This nanobody is designed against thioredoxin from Ignavigranum ruoffiae. Every structure and outcome below is expected from a structure prediction model, not measured, and real binding may differ. Residues are numbered straight along each chain, not by an antibody scheme.

Target sequence: MVPNYQVEYQLNGVPSSFEFYLFVNPLGMRCYHSEQELIRSINMINSKVDVNILTYHNHQAIYHFLEQININHANLAQRNLYYNIVYKAAVAYKAASLQGKKLGRQFLIRLQELFNHNMEDFSEEMFSDIAKEIGLDLQIFLEDLNSDFVRQLFLKDQKIAREMQVQQTPALVIFQNQSEHDGILIREDITREVILEELDNIVQRYYLSRKEKPRAKAKLSIIHKSEDTRDTSQETFY
Starting nanobody: DVQLQASGGGSVQAGGSLRLSCVASQNFSDSDSLGWYRQVPGSQRERVALIGEDLSLYAGSVEGRFTISRDNAKNSIYLQMNNLKPEDSAVYYCRADTDDGYWGQGTQVTVSS

The predicted pose of the binder on its target:
Amino acid sequence: MVPNYQVEYQLNGVPSSFEFYLFVNPLGMRCYHSEQELIRSINMINSKVDVNILTYHNHQAIYHFLEQININHANLAQRNLYYNIVYKAAVAYKAASLQGKKLGRQFLIRLQELFNHNMEDFSEEMFSDIAKEIGLDLQIFLEDLNSDFVRQLFLKDQKIAREMQVQQTPALVIFQNQSEHDGILIREDITREVILEELDNIVQRYYLSRKEKPRAKAKLSIIHKSEDTRDTSQETFY
Amino acid sequence: DVQLQASGGGSVQAGGSLRLSCVASQNFSDSDSLGWYRQVPGSQRERVALIGEDLSLYAGSVEGRFTISRDNAKNSIYLQMNNLKPEDSAVYYCRADTDDGYWGQGTQVTVSS
């Protein structure tokens, strides 16, 4: 029997809420694993969370991706081919997400599974197959794939990644809505244990009340969230 | 987990105008995509309009006649419907791209010849 225990984080008796930004290669297996670890972590907590899985895409990222999958990353034709394939996968993920964040995540997971199962047989027709499998409205999905709207969503992901100083995938940025502290960037070993330890550290700082604990994570960086207006929210992000 | 409720429907003569409103139970982020949908009994729901931070999309059948807008400070989206036609008669719903949620009740629009 699996225990039904969940951890609730509070700050001065007020339930905490968190924003997660996970930057991914939509075809990358390391990103697939980080996505699973993030979802497992969220299922272990009873706090309000907002999960944002964003794409990160440029030529440097493709160079390293090809190295990871043992394709000649010095070959320009191969870099251009996979640059386009990953771009189209990123746009397809954004299009699927327009029909719901959970559906978008299901699309992303299946896409990563299919690509990494047999890369030689991967084709853009698989986007339609996945859309049907998970129950998307196929006609809307196909229209959105070709829309300027979805291209702008992709470009916004890249802008957000730049603002949060993301330079690799997977990368996870965590904000705590009730705190004045800046976001925390986790660049490597995005595991359930690391995620939960960081959430514990945020809460433990508050229970010590008279003393703010220094951050001691070797893989952590302080990230300033871009100023934007959060309607009626009491939380601020920096 | 965001609940959206549409209002502002009614009966109007062809060529008339209506403005629909939709209020959310929780705040929108600038990054959320928000939409209006409609359904005629016995048919599938269709997406009428979608609005993101900087761009909007419209179904071909309503482009040039309908305008979607958002007010994040009021947790609201709007649909201005001009030059209404009998084929625009439907129940109109609003939705956000948050986690899969309930559609809620819509608002009836009836356009008579």

The starting design sits on a largely helical face of the target that mixes greasy side chains with many lysines. In CDR2, Leu50, Leu55 and Leu57 rest against the target's Phe149, while Glu53 forms a salt bridge with its Lys156. From CDR1, Ser33 also touches Phe149. In CDR3, Asp97 lies against the target's Leu98 and shares a backbone hydrogen bond with its Lys101. Framework residue Arg47 pairs with the target's Asp144. This design is the first template.

## Round 1: S33Y and E53R

The mutations S33Y in CDR1 and E53R in CDR2 leave predicted binding essentially unchanged, so the template stays. Ser33 touched Phe149; Tyr33 moves to Leu98 as the pose shifts. Glu53 had a salt bridge with Lys156, but Arg53 only grazes the target's Tyr21. Meanwhile, binder residues Ser29 and Ser31 gain hydrogen bonds to the target's Asp50 and Asn52. These polar gains may offset the lost salt bridge.

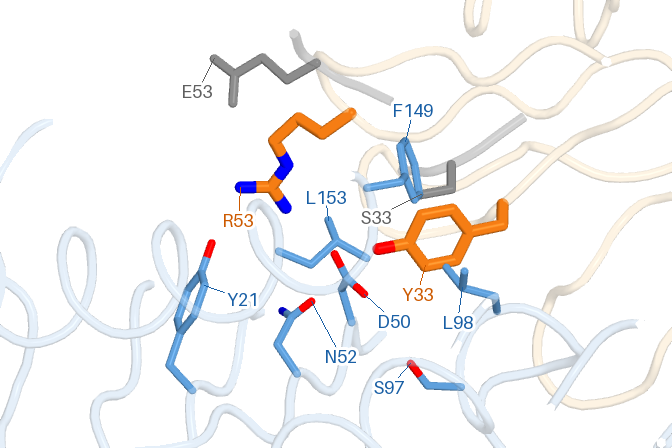
S33Y and E53R near the target's Tyr21, Leu98 and Phe149, with the old side chains gray, the new ones orange and the target blue. In every panel, a dashed line is a polar contact in that particular model; a bond that most other predictions lack is treated as absent in the text.

## Round 2: D99E

In CDR3, the mutation D99E improves predicted binding and becomes the new template. Asp99 made only slight contact with Lys101. Glu99 forms a salt bridge with the target's Arg105, and its backbone hydrogen-bonds with Lys101 and Lys102. Arg47 loses its contact with Ile140, and Asp97 its backbone bond to Lys101. The likely reason for the gain is reach: glutamate carries the same charge on a longer side chain, which suits this basic patch.

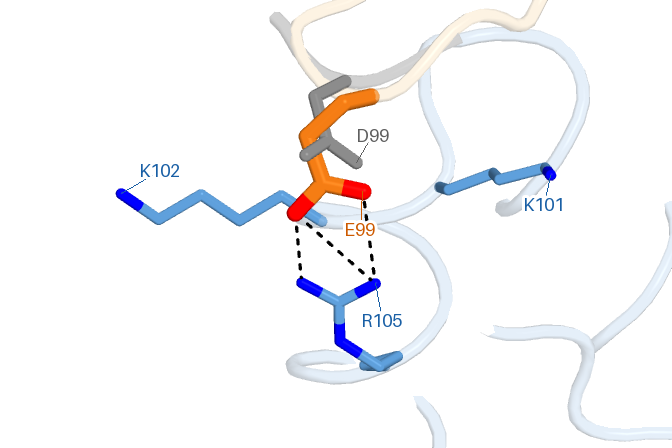
D99E beside the target's Lys101, Lys102 and Arg105.

## Round 3: T98Q

Next door, the mutation T98Q gives a poorer predicted binder, and the template keeps Thr98. Both residues make the same backbone hydrogen bond with Lys101, and Asp97 even regains its own. The contacts therefore don't explain the loss.

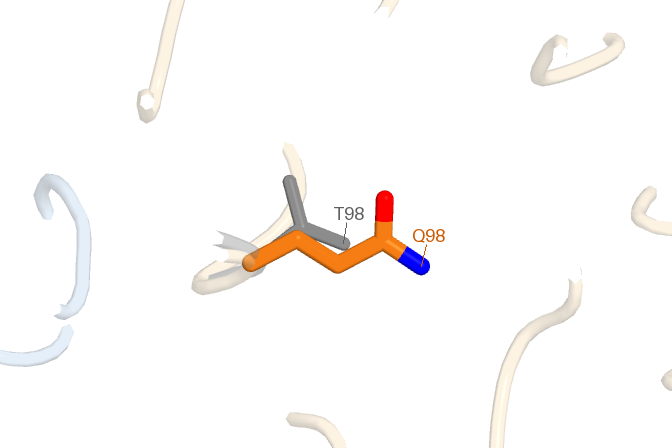
T98Q in CDR3, with no target residue close enough to be drawn.

## Round 4: S33A

Predicted binding is reduced by the mutation S33A, which is not carried forward. Serine and alanine are close in size, and both touch Phe149. What disappears is serine's hydroxyl, yet no hydrogen bond to the target is seen to go with it, so the cause remains open.

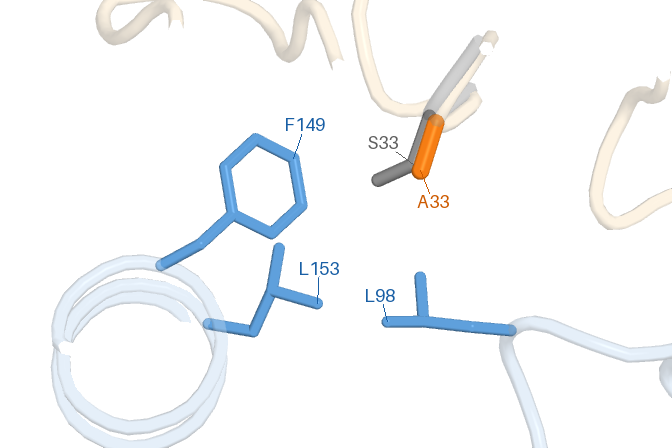
S33A near the target's Leu98, Phe149 and Leu153.

## Round 5: I51P

With the mutation I51P in CDR2, predicted binding is strongly reduced, and the template stands. Ile51 makes only glancing contact with Phe149, and so does Pro51, but the nanobody now adopts a different pose. Proline's rigid ring probably disturbs the loop's shape, so a residue with little direct contact can still matter.

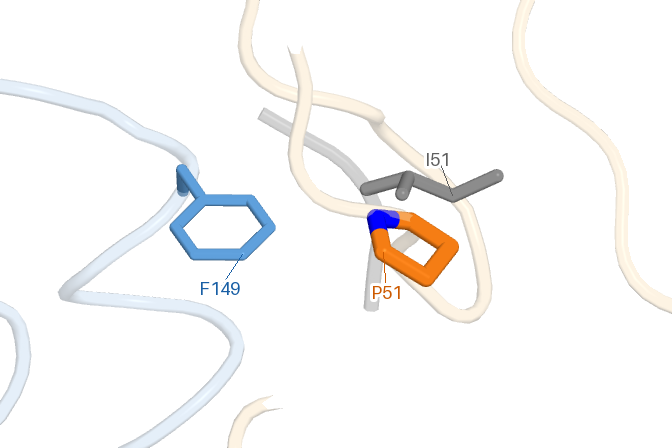
I51P beside the target's Phe149.

## Round 6: L50V

The mutation L50V makes a poorer predicted binder, so Leu50 is retained. Leucine and valine are both greasy, and both rest on Phe149. Valine is smaller, however, and probably covers less of that aromatic ring.

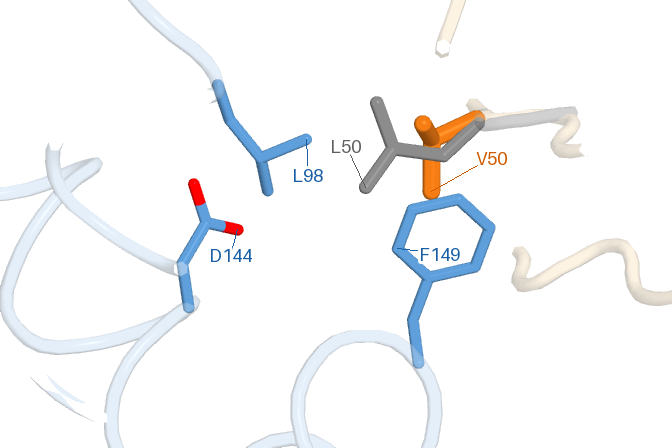
L50V near the target's Leu98, Asp144 and Phe149.

## Round 7: L50F and D97L

Together, the mutations L50F and D97L strongly reduce predicted binding, and neither is kept. Phe50 reaches both Leu98 and Phe149, where Leu50 touched only Phe149. Leu97 leaves Leu98 for Gln99. As the pose shifts, Ser33 loses Phe149, Tyr37 loses Ile140, and Arg95 loses a hydrogen bond to the backbone of Gln99. The extra greasy contact apparently doesn't repay these losses, though the pair can't show which mutation is responsible.

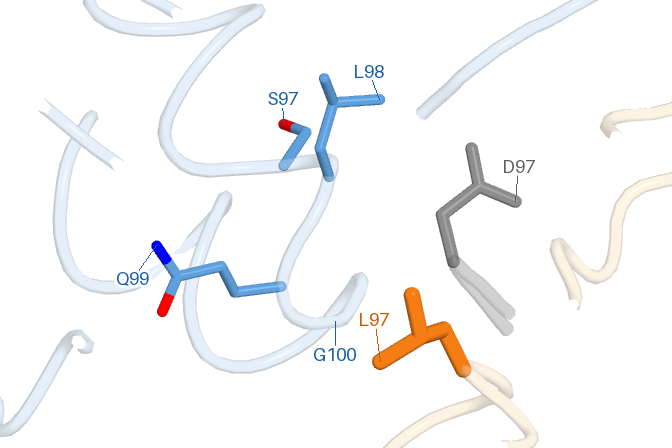
D97L near the target's Ser97, Leu98, Gln99 and Gly100.

## Round 8: G52K and L55I

The paired CDR2 mutations G52K and L55I improve predicted binding, and both enter the template. Gly52 merely brushed Phe149, whereas Lys52 lies against Leu98 and Leu153. Ile55 keeps Leu55's contacts with Phe149 and Gln152 and adds Leu153. The pose shifts: Ser29 and Ser31 gain hydrogen bonds to Asp50, Asn52 and Lys101, while Ser33 leaves Phe149 and Arg95 loses its contacts with Gln99. A plausible reason is the larger contact area, since glycine has no side chain to offer, but the two mutations' shares can't be separated.

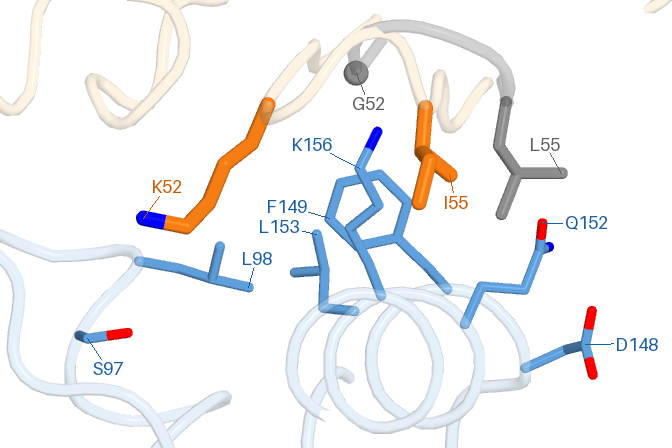
G52K and L55I near the target's Leu98, Phe149, Gln152 and Leu153.

## Round 9: L50E and D97T

Predicted binding is about the same with the mutations L50E and D97T, and the template is retained. Glu50 still touches Phe149 but gives up Leu98. Thr97 swaps Leu98 for Gly100, keeps Gln99, and hydrogen-bonds to the backbone of Leu98. Elsewhere, Arg47 gains Ile140 and a salt bridge with the target's Glu143, while Ser29 and Ser33 lose hydrogen bonds. Gains and losses seem to balance.

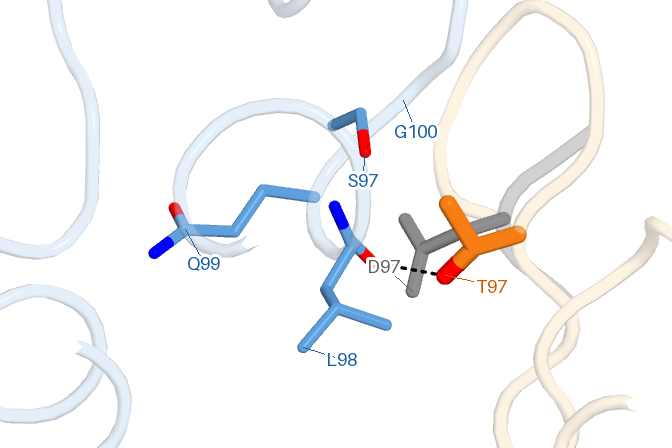
D97T near the target's Leu98, Gln99 and Gly100.

## Round 10: S56T

The mutation S56T, also in CDR2, leaves predicted binding level with the template, which doesn't change. Serine and threonine alike skim Phe149, although Leu50 loses its contact with Leu98. The small change in size at a lightly used position probably explains the flat result.

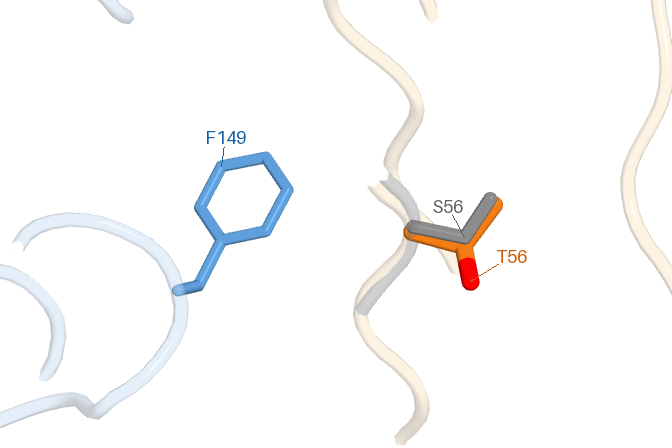
S56T beside the target's Phe149.

## Round 11: D32R

In CDR1, the mutation D32R strongly reduces predicted binding and is dropped. Asp32 forms a salt bridge with the target's Lys101; Arg32 has no steady contact with the target. The pose shifts, Asp97 loses Gln99, and Glu99 loses its backbone bond to Lys101. Replacing a negative charge with a positive one beside a lysine likely turns attraction into repulsion.

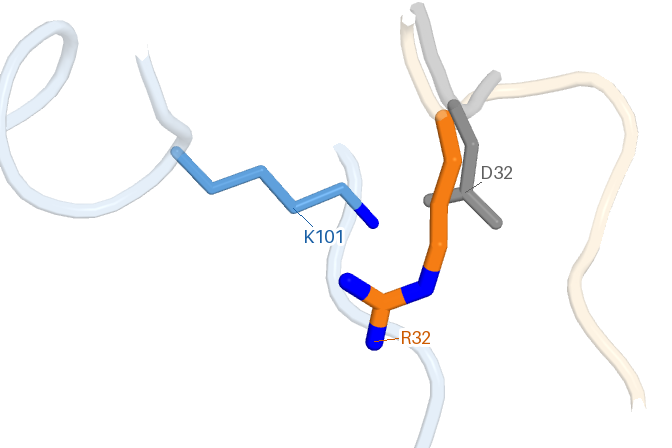
D32R beside the target's Lys101.

## Round 12: E53Y and G101S

The mutations E53Y in CDR2 and G101S in CDR3 give a better predicted binder, and both join the template. Glu53 touched Leu153; Tyr53 covers Leu153, Lys156 and Ile160. Gly101 had no steady contact, while Ser101's side chain hydrogen-bonds to the backbone of Gln99. There are costs: Lys52 leaves Leu98 and sits near the like-charged Lys94, and Ser33 loses a hydrogen bond. Tyrosine's broad aromatic surface may well help, but the pair doesn't isolate its effect.

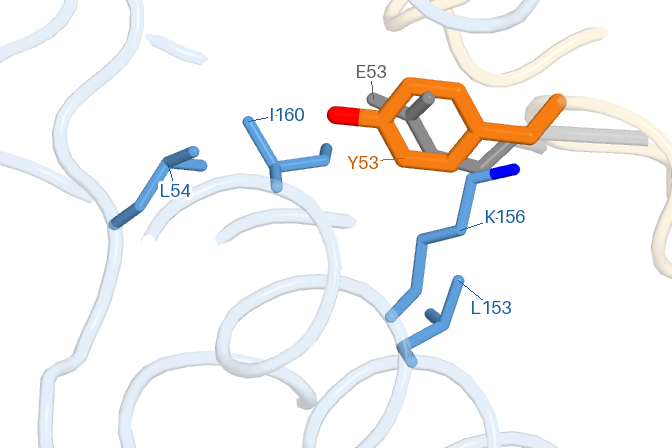
E53Y near the target's Leu54, Leu153, Lys156 and Ile160.

## Round 13: N27S and S33R

The CDR1 mutations N27S and S33R together strongly reduce predicted binding, so the template holds. Ser27 just grazes Lys48. Arg33 keeps Ser33's contact with Leu98 and adds a hydrogen bond to its backbone, yet Asp97 loses Leu98 and Gln99, and Glu99 loses its backbone bond to Lys101. Another positive charge near this lysine-rich surface is a possible cause.

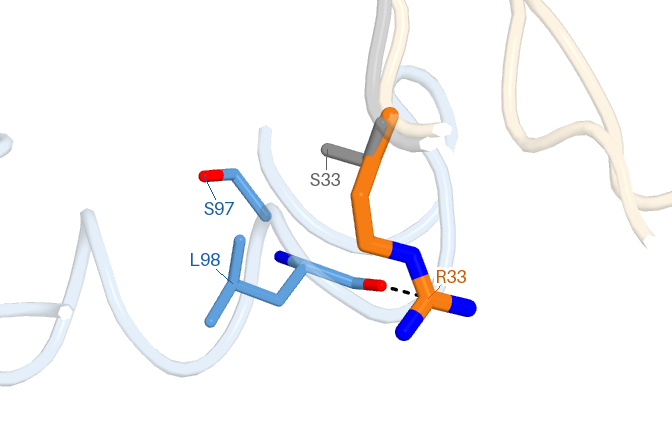
S33R near the target's Ser97 and Leu98.

## Round 14: S33L and S56E

With the mutations S33L and S56E, predicted binding is unchanged, and the template stays. Leu33 rests on Leu98 as Ser33 did, and Glu56 skims Phe149 much like Ser56. Salt bridges from Asp32 to Lys101 and from Asp54 to Lys156 are lost. In return, Arg95 and Asp97 gain hydrogen bonds to the backbones of Leu98 and Lys101, which may compensate.

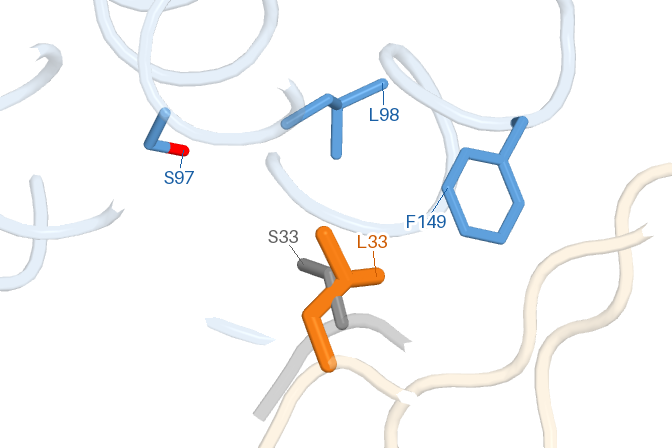
S33L near the target's Ser97, Leu98 and Phe149.

## Round 15: T98Y

The mutation T98Y gives a poorer predicted binder, leaving Thr98 in place. Tyr98 keeps the backbone hydrogen bond with Lys101, but the pose shifts, Asp97 loses Leu98, and Glu99 loses its side-chain contact with Lys102. Tyrosine's bulk may crowd these neighbors.

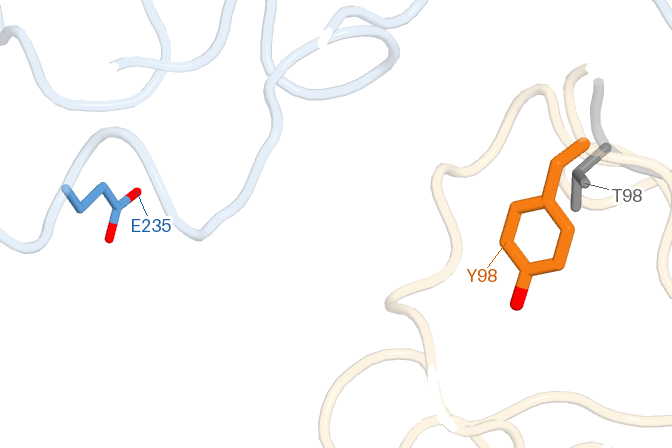
T98Y, with the target's Glu235 drawn.

## What this target wants

The last template is the overall best, a far better predicted binder than the start. It carries D99E, G52K, L55I, E53Y and G101S.

Final nanobody: DVQLQASGGGSVQAGGSLRLSCVASQNFSDSDSLGWYRQVPGSQRERVALIKYDISLYAGSVEGRFTISRDNAKNSIYLQMNNLKPEDSAVYYCRADTEDSYWGQGTQVTVSS

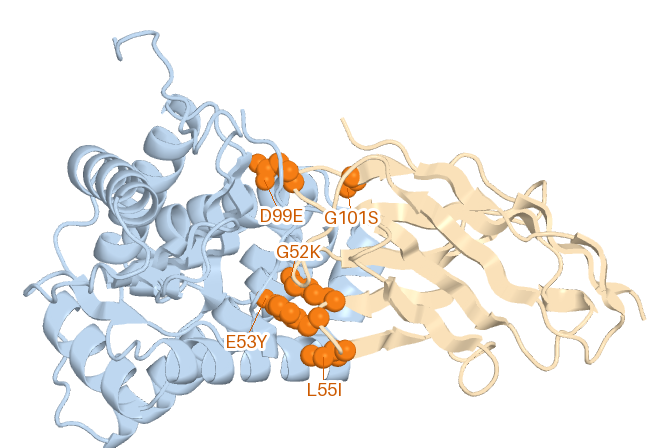
The whole final complex, with the target pale blue, the binder pale orange and the changed side chains as orange spheres.

The predictions favor a binder that combines acids for the target's basic patch with a greasy CDR2. Position 99 wants a long acid: glutamate, tested alone, outdoes aspartate near Lys101, Lys102 and Arg105. Position 32 favors an acid over arginine, although Round 14 shows that its salt bridge can vanish without a net loss.

In CDR2, position 50 prefers leucine to valine over Phe149; phenylalanine and glutamate were tried there only in pairs. Lysine at 52 with isoleucine at 55, and tyrosine at 53 with serine at 101, are favored as pairs, with individual credit unsettled. Position 51 should avoid proline, while position 56 tolerates threonine.

Elsewhere, restraint pays. Threonine at 98 is favored over glutamine and tyrosine, and serine at 33 over alanine. Tyrosine and leucine at 33 came through in neutral pairs, but arginine there appeared in a strongly unfavorable one. Above all, the predictions advise against placing a new positive charge beside Lys101, and against judging a mutation by its own contacts alone, because shifts elsewhere often accompany the result.